# Designing a nanobody against an Aeromonas peptidase C39-like domain-containing protein

Target sequence: MNIELIDGLGLDADGCLTNANGGAVHLRQGDLDGACGPYCVVMALLALNVLDSSSLPAMNRLDYRTRIGRLFREIERLHDPMVTQGTTIEQLEAMFAVYPNLATRTYADSPSAVLSQLSQALAGQHPVIVDVTSRKNDGLNHWTLAIGQSCQFIYLLDPAYELPVASCWNAVLSRRPQSNRYGYRYINPWINHDVEVNVMLEIFPR

Starting nanobody, numbered sequentially along the chain: DVQLVESGGGLVQPGGSLRLSCAASESIADVPFMAWYRQGPGEQRELVAVIFNGGSIKYADSVKGRFTISRDNAKNMVYLLMSNLRPEDTAVYYCNRDREEPWGQGTQVTVSS

In silico complex, binder last:
Amino acid sequence: MNIELIDGLGLDADGCLTNANGGAVHLRQGDLDGACGPYCVVMALLALNVLDSSSLPAMNRLDYRTRIGRLFREIERLHDPMVTQGTTIEQLEAMFAVYPNLATRTYADSPSAVLSQLSQALAGQHPVIVDVTSRKNDGLNHWTLAIGQSCQFIYLLDPAYELPVASCWNAVLSRRPQSNRYGYRYINPWINHDVEVNVMLEIFPR
Amino acid sequence: DVQLVESGGGLVQPGGSLRLSCAASESIADVPFMAWYRQGPGEQRELVAVIFNGGSIKYADSVKGRFTISRDNAKNMVYLLMSNLRPEDTAVYYCNRDREEPWGQGTQVTVSS
Repeated sequence: MNIELIDGLGLDADGCLTNANGGAVHLRQGDLDGACGPYCVVMALLALNVLDSSSLPAMNRLDYRTRIGRLFREIERLHDPMVTQGTTIEQLEAMFAVYPNLATRTYADSPSAVLSQLSQALAGQHPVIVDVTSRKNDGLNHWTLAIGQSCQFIYLLDPAYELPVASCWNAVLSRRPQSNRYGYRYINPWINHDVEVNVMLEIFPR
Repeated sequence: DVQLVESGGGLVQPGGSLRLSCAASESIADVPFMAWYRQGPGEQRELVAVIFNGGSIKYADSVKGRFTISRDNAKNMVYLLMSNLRPEDTAVYYCNRDREEPWGQGTQVTVSS
């Protein structure tokens, strides 16, 4: 079974996951920040070829005449990396609003309905930021980026983990429900959690 | 249910080699990854090597350059070729997909002179 990635994503000769412009797409968040949401925003923009990773600005040199400069200011205004608890869906939408040629669609429903909508968005070549929440309330609770699918899995580019060389993804969401009808498995080599997937944000060109 | 059976362990001298095998009862072609883990006496189980569905491979730093993971999808087998073995590699070795319970019995590797 082939993995169906969003168009333009692939491995370069060095085994790096790149967009159509040859820029890296995966970003690894810092261990002490709750910035998974903003990292997913930037990774989604990279996946859509709106940004190139080589042109990401330093925070002390933002140019507000540019969209990337305004995005980073919006991130800073809404998010303190050292003390932030996380990012709301409304804050994620506000970050994308910096780019008027992009649209977002938020969908919140039962996990099975969200998974169905997620598959449709990926089939449409749209990256999706998705909430994954551990059902045990002491585990995983964060944003991750969906960039591909197969009949069995949703493939994720997760900012909390390294991306292995020669891999296009670092985690999966299994489509097979667990013993309860609302639980799905979030899986990478280090963890396997029963999660809910209750909200998604689809990003696409207008 | 997929059943995974590890074999190929044994007693070996430092610097020696072993090949571990993992036999799966069902196809492994479409699982997200296959991996080898190990657990030494009184230690937690640790990842040793992983081979992802797309073919990418990652090793623990302690085994890089000495161990090689591979898979044979036609035979539903995963292998761990271990060379230049050291006493600290002594452990029970387990294969697993997606870290699901139950784990198999594992195969004991003992490196001692």

Every structure and binding outcome here comes from prediction, and none has been measured.

## The binder's CDR1 and CDR2 loops

Q: Binder N53, in CDR2, has no assignable contacts because the starting design lacks a reliable pose. Is there any binding benefit from N53H?

A: No predicted benefit, and no harm. H53 rests against target I3 and W169 without a clear gain, so the starting design stays.

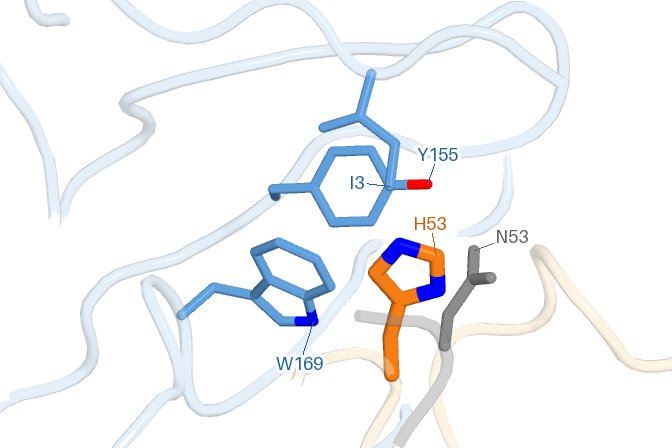
N53H, with the old side chain in gray, the new one in orange, and target I3, Y155 and W169 in blue. These views use one predicted model apiece and draw its polar contacts as dashes; a bond that most other predictions lack is treated as absent in the text.

Q: The partners of binder F52, also in CDR2, are equally uncertain. Is the F52E candidate a stronger binder than the starting design, or a weaker one?

A: A weaker one, by prediction. It also lacks a reliable pose, so contacts cannot explain the cost of trading a ring for a charge.

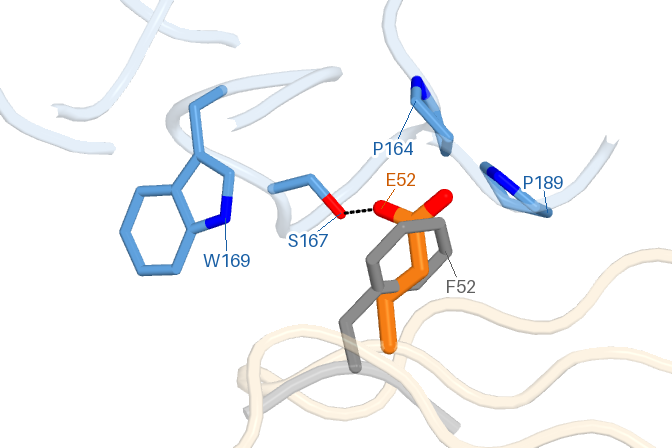
F52E, shown with target P164, S167, W169 and P189.

Q: Binder P32, in CDR1, likewise has no dependable contacts. Is P32N an upgrade for binding?

A: Yes, a predicted upgrade, and it is carried forward. N32 lies against target F153 and V172 and hydrogen-bonds to target W169. Proline restricts the backbone, so replacing it may let the loop settle onto this patch.

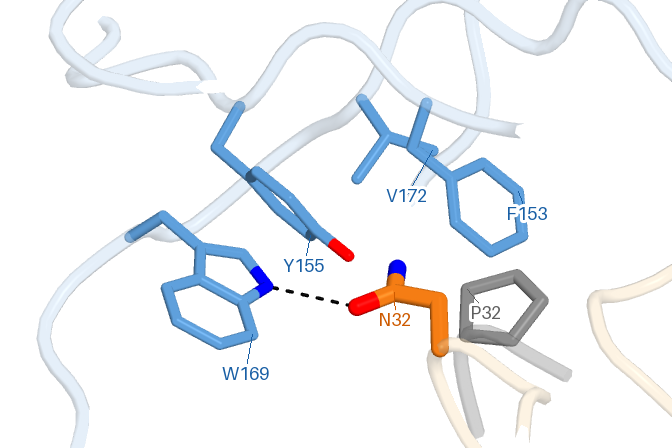
P32N, shown with target F153, Y155, W169 and V172.

Q: Binder D30, in CDR1, touches target M1 and hydrogen-bonds to its backbone. Would the D30Y candidate bind any differently from the best design so far?

A: Yes, more weakly in the model. Y30 still touches target M1 but loses the hydrogen bond. Binder D98 gains a backbone hydrogen bond to target N192, and binder R97 no longer sits near the like charge of target R176. However, binder D98 loses its salt bridge to R176, and binder D1 its hydrogen bond to target S179. These polar losses probably outweigh the gains, and D30 stays.

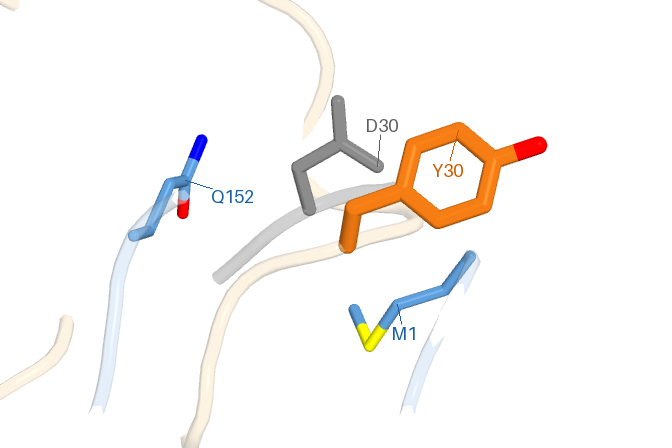
D30Y, shown with target M1 and Q152.

Q: Binder F33, in CDR1, lies against target I187, N188 and P189. What happens to affinity when F33D is introduced?

A: Predicted affinity falls sharply, and the binder can no longer be placed with confidence. A short, charged side chain is probably a poor cover for this largely nonpolar stretch. F33 stays.

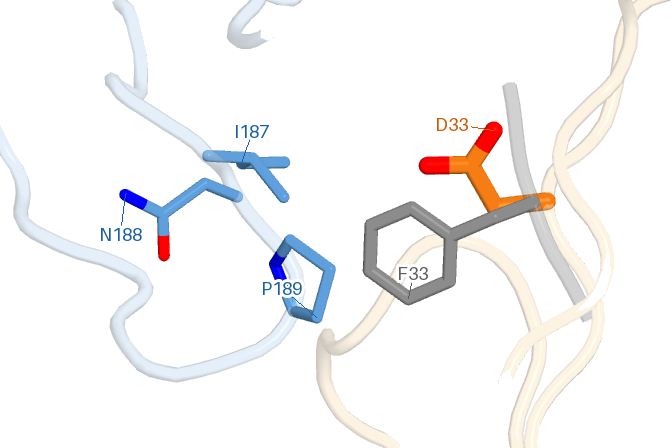
F33D laid onto the earlier design's pose, with target I187, N188 and P189.

Q: In the best design so far, binder F52 contacts target P164 and P189. Does F52A disrupt association with the target?

A: Yes, predicted association is severely disrupted, and no reliable pose remains. Proline rings offer good packing surfaces for bulky nonpolar groups, and alanine is probably too short to reach them. F52 stays.

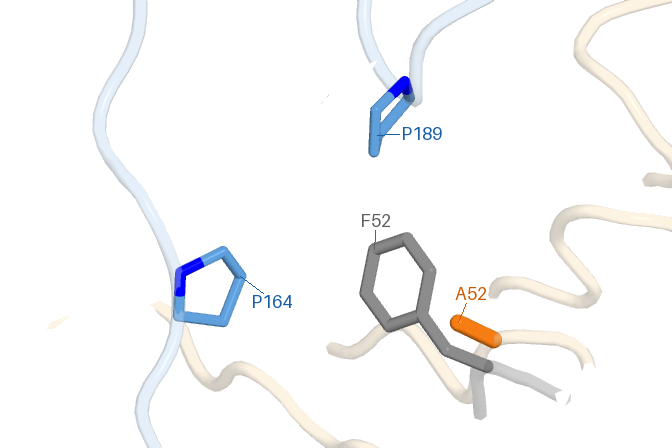
F52A, shown with target P164 and P189.

Q: Binder N32 touches target F153 and V172 and hydrogen-bonds to target W169. Is there any binding benefit from N32F?

A: Yes, a large predicted benefit, making this the best design so far. F32 nestles against target F153, W169, A171, V172 and I187, a hydrophobic patch that seems to prefer a nonpolar side chain to an amide. Binder D98 also gains contact with target I187 and a backbone hydrogen bond to target N192. The gain comes despite lost hydrogen bonds from binder D1 and D30 to target S179 and M1, and lost contact between binder E100 and target Q178.

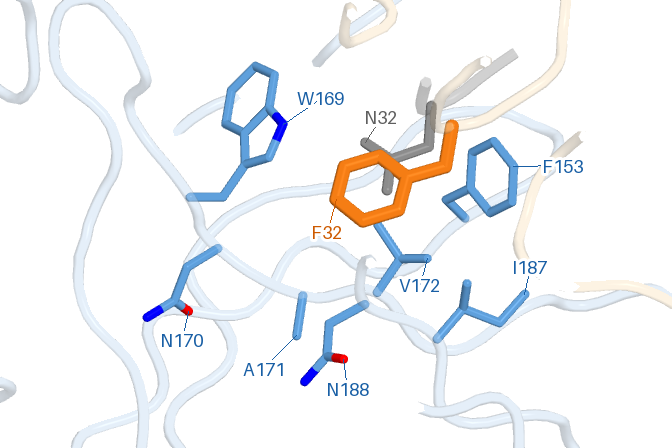
N32F, shown with target F153, W169, A171, V172 and I187.

Q: Binder S56, in CDR2, sits against target loop residues A166 and S167. Is the S56E candidate a stronger binder than the best design so far, or a weaker one?

A: A much weaker one, as computed, so S56 stays. E56 touches the same residues, while binder D98 loses contact with target I187. The contacts explain little here, though a longer, charged side chain may be hard to accommodate so close to the loop.

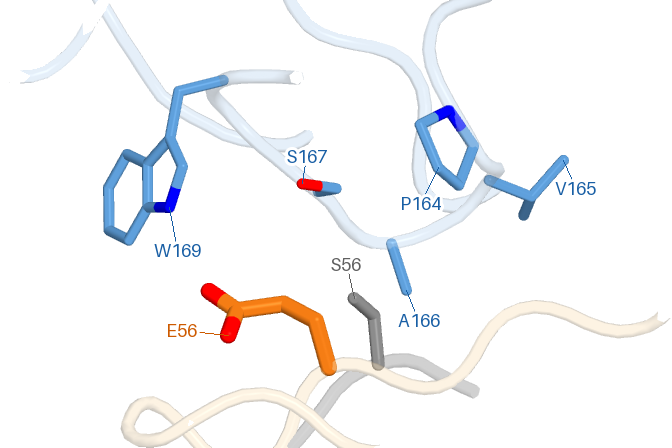
S56E, shown with target P164, V165, A166, S167 and W169.

Q: Binder F32 contacts target F153, W169, A171, V172 and I187. Is F32A an upgrade over the best design so far?

A: Yes, it is a predicted upgrade, and A32 is carried forward. Alanine touches only target F153 and V172. Elsewhere, binder D1 gains hydrogen bonds to the side chain and backbone of target S179, and the backbone of binder D30 bonds to target R176. A methyl group may keep the patch nonpolar while letting the rest of the binder seat better, so a residue's own contacts can be a poor guide to its value.

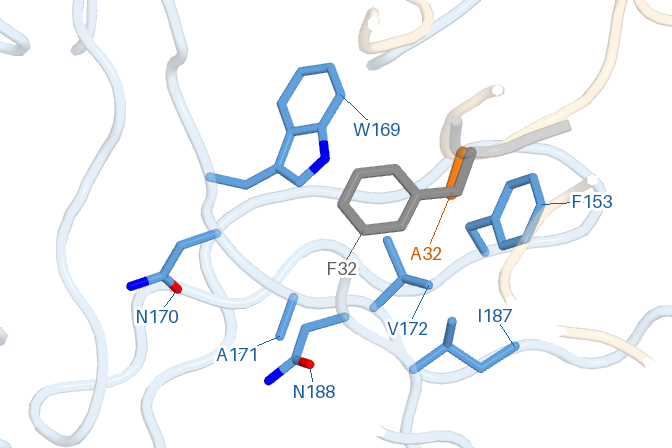
F32A, shown with target F153, W169, A171, V172 and I187.

## CDR3 along target P189 to N192

Q: Binder R99 lies along target W190, I191 and N192. It hydrogen-bonds to the backbone of target P189 and W190, and its own backbone bonds to N192. Would R99F leave the nanobody binding any differently?

A: Yes, it is expected to bind more weakly, so R99 stays. F99 touches target P189 through N192 and keeps the backbone bond, but its ring cannot replace arginine's side-chain hydrogen bonds. Binder D1 and S56 also lose their bonds to target S179 and V165. Nonpolar contact apparently does not repay these losses.

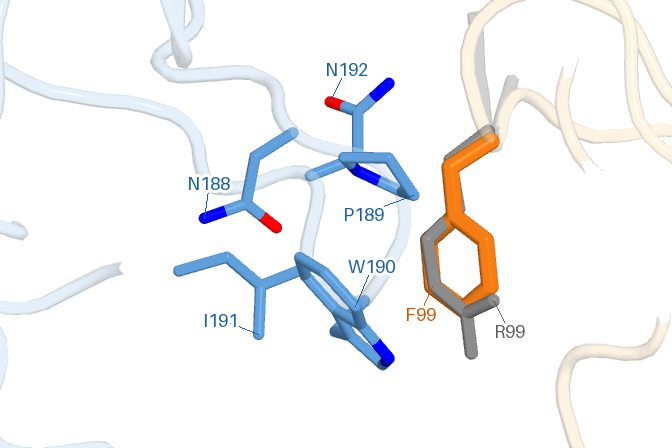
R99F, shown with target N188, P189, W190, I191 and N192.

## CDR2 near target M1, P164 and W169

Q: Binder N53 only grazes target M1. What happens to affinity with N53I?

A: Modelled affinity holds steady, and the change is not kept. I53 makes fuller contact with target M1 and reaches W169. Histidine is similarly neutral, which suggests that extra packing here adds little.

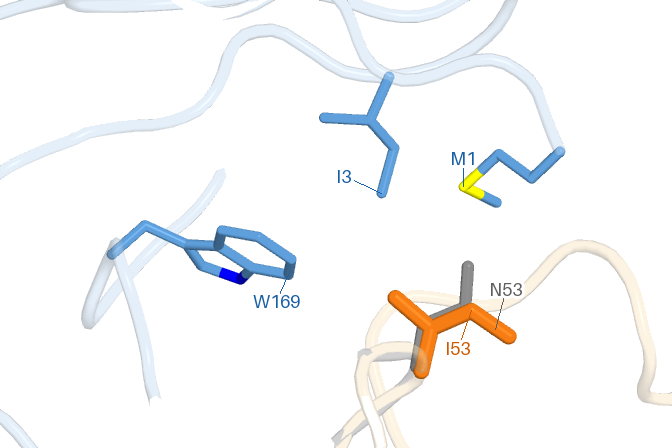
N53I, shown with target M1, I3 and W169.

Q: Binder F52 rests on target P164 and P189. Does F52L disrupt association?

A: No, predicted association is essentially unaffected, and F52 stays. L52 keeps target P164 and trades P189 for W169, while binder N53 gains a hydrogen bond to target Y155. Nonpolar bulk of a suitable shape seems sufficient, even without an aromatic ring.

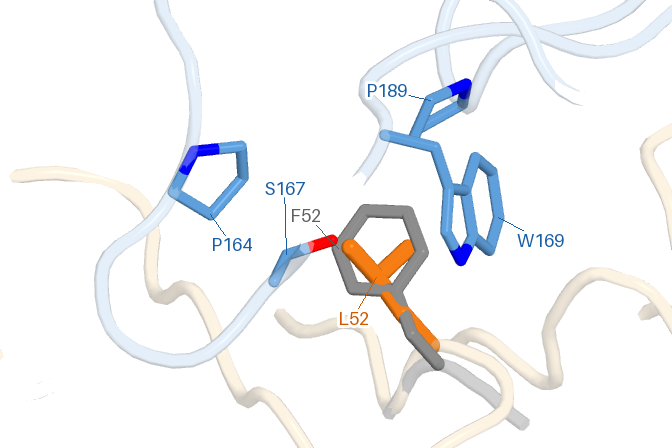
F52L, shown with target P164, S167, W169 and P189.

Q: With binder F52 still against those two target prolines, is there any binding benefit from F52I?

A: None. It is a predicted liability and is dropped. Like leucine, I52 touches target P164 and W169. Binder K58 and R99 gain contacts with target P164 and P189, respectively, but R99 loses its packing against target N192 and binder D1 loses a hydrogen bond to target S179. Isoleucine branches nearer the backbone than leucine or phenylalanine, which may shift the binder unfavorably.

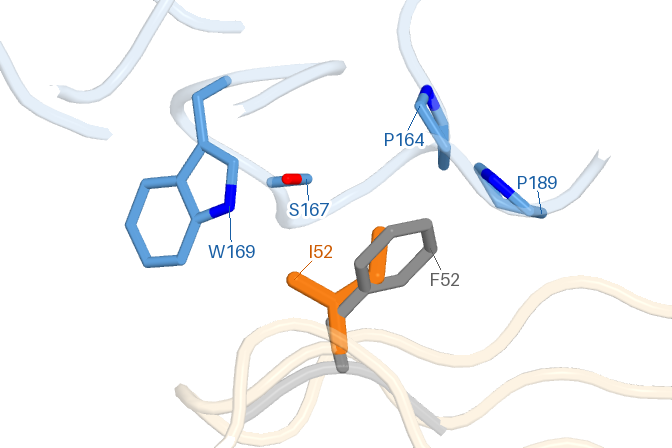
F52I, shown with target P164, S167, W169 and P189.

## CDR3 near target R176

Q: Binder D98 forms a salt bridge with target R176, touches target I187 and makes a backbone hydrogen bond to target N192. Does D98L give a stronger binder or a weaker one?

A: A far weaker one, by prediction, so it is dropped. L98 keeps the I187 contact and the backbone bond and adds target F153, but the salt bridge is gone. Hydrogen bonds from binder D1 to target S179 and from binder D30 to target R176 also vanish. The charge pair probably matters more than the added packing.

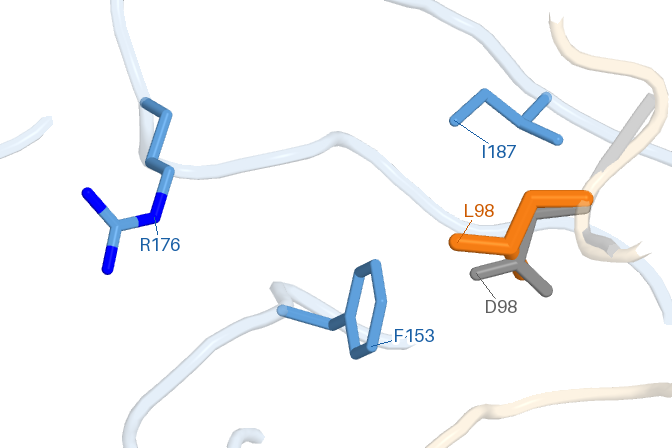
D98L, shown with target F153, R176 and I187.

Q: D98A puts a smaller side chain at the same binder position, where aspartate meets target R176, I187 and N192. Is it an upgrade?

A: No, it is a steep predicted downgrade, with no trustworthy pose. Both a large and a small nonpolar replacement fare badly, which points to the missing carboxylate as the likely cause. D98 stays.

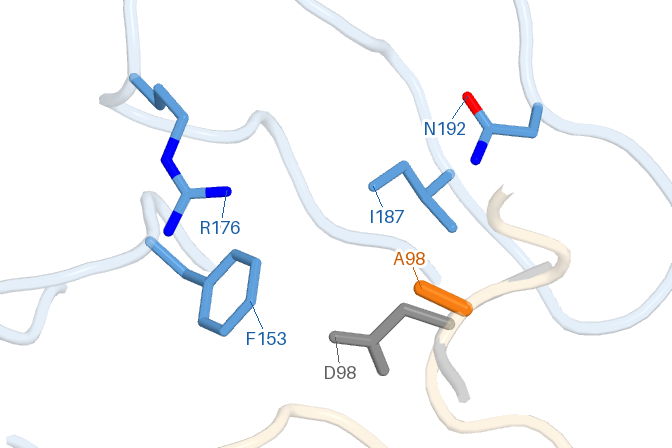
D98A, shown with target F153, R176, I187 and N192.

## CDR2 beside target P189

Q: Binder V50 touches target P189. Would the V50I candidate bind any differently from the best design so far?

A: Yes, more weakly in the prediction, so V50 stays. I50 still meets P189, but binder L47 loses that proline and binder K58 loses contact with target W190. The extra carbon may push these neighbors away from a snug fit.

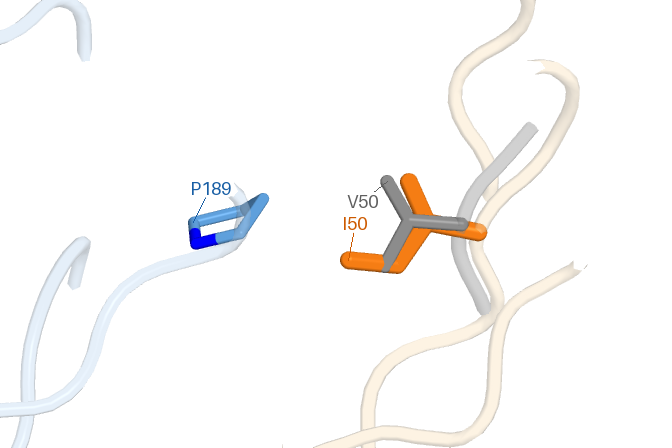
V50I, shown with target P189.

## The whole interface

The best design overall differs from the start only by P32A, reached through asparagine and phenylalanine. It is predicted to bind far better than the start, with a confidently modelled interface.

Final nanobody: DVQLVESGGGLVQPGGSLRLSCAASESIADVAFMAWYRQGPGEQRELVAVIFNGGSIKYADSVKGRFTISRDNAKNMVYLLMSNLRPEDTAVYYCNRDREEPWGQGTQVTVSS

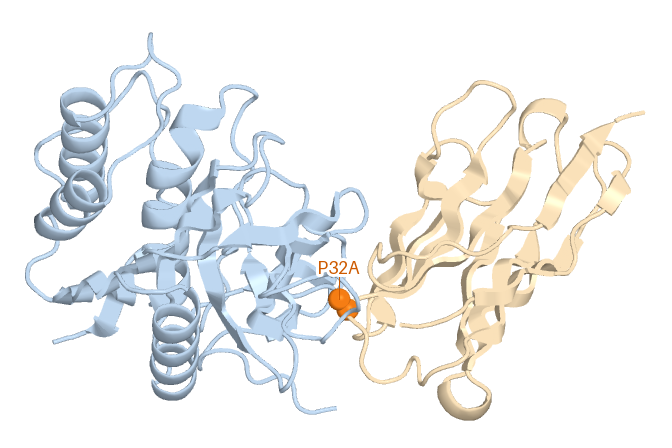
The final complex, with the target in pale blue, the binder in pale orange and the P32A side chain as orange spheres.

## What this target wants from a binder

The predictions favor a fitted nonpolar center. Binder F33, L47, V50 and F52 surround target P189, whose backbone accepts a hydrogen bond from binder Y37. At binder position 32, facing target F153 and V172, alanine does best, followed by phenylalanine, asparagine and proline. Binder position 52 suits phenylalanine or leucine, while position 53 is indifferent to the changes tried.

Around that center, the predictions favor specific polar partners: binder D98 paired with target R176, binder R99 bonded to the target backbone at P189 and W190, and a small binder S56 against target V165 to S167.

In the binder, they argue against acidic residues at 33, 52 and 56, alanine or isoleucine at 52, isoleucine at 50 and tyrosine at 30. They also disfavor trading the salt bridge at 98 or the hydrogen bonds at 99 for nonpolar contact.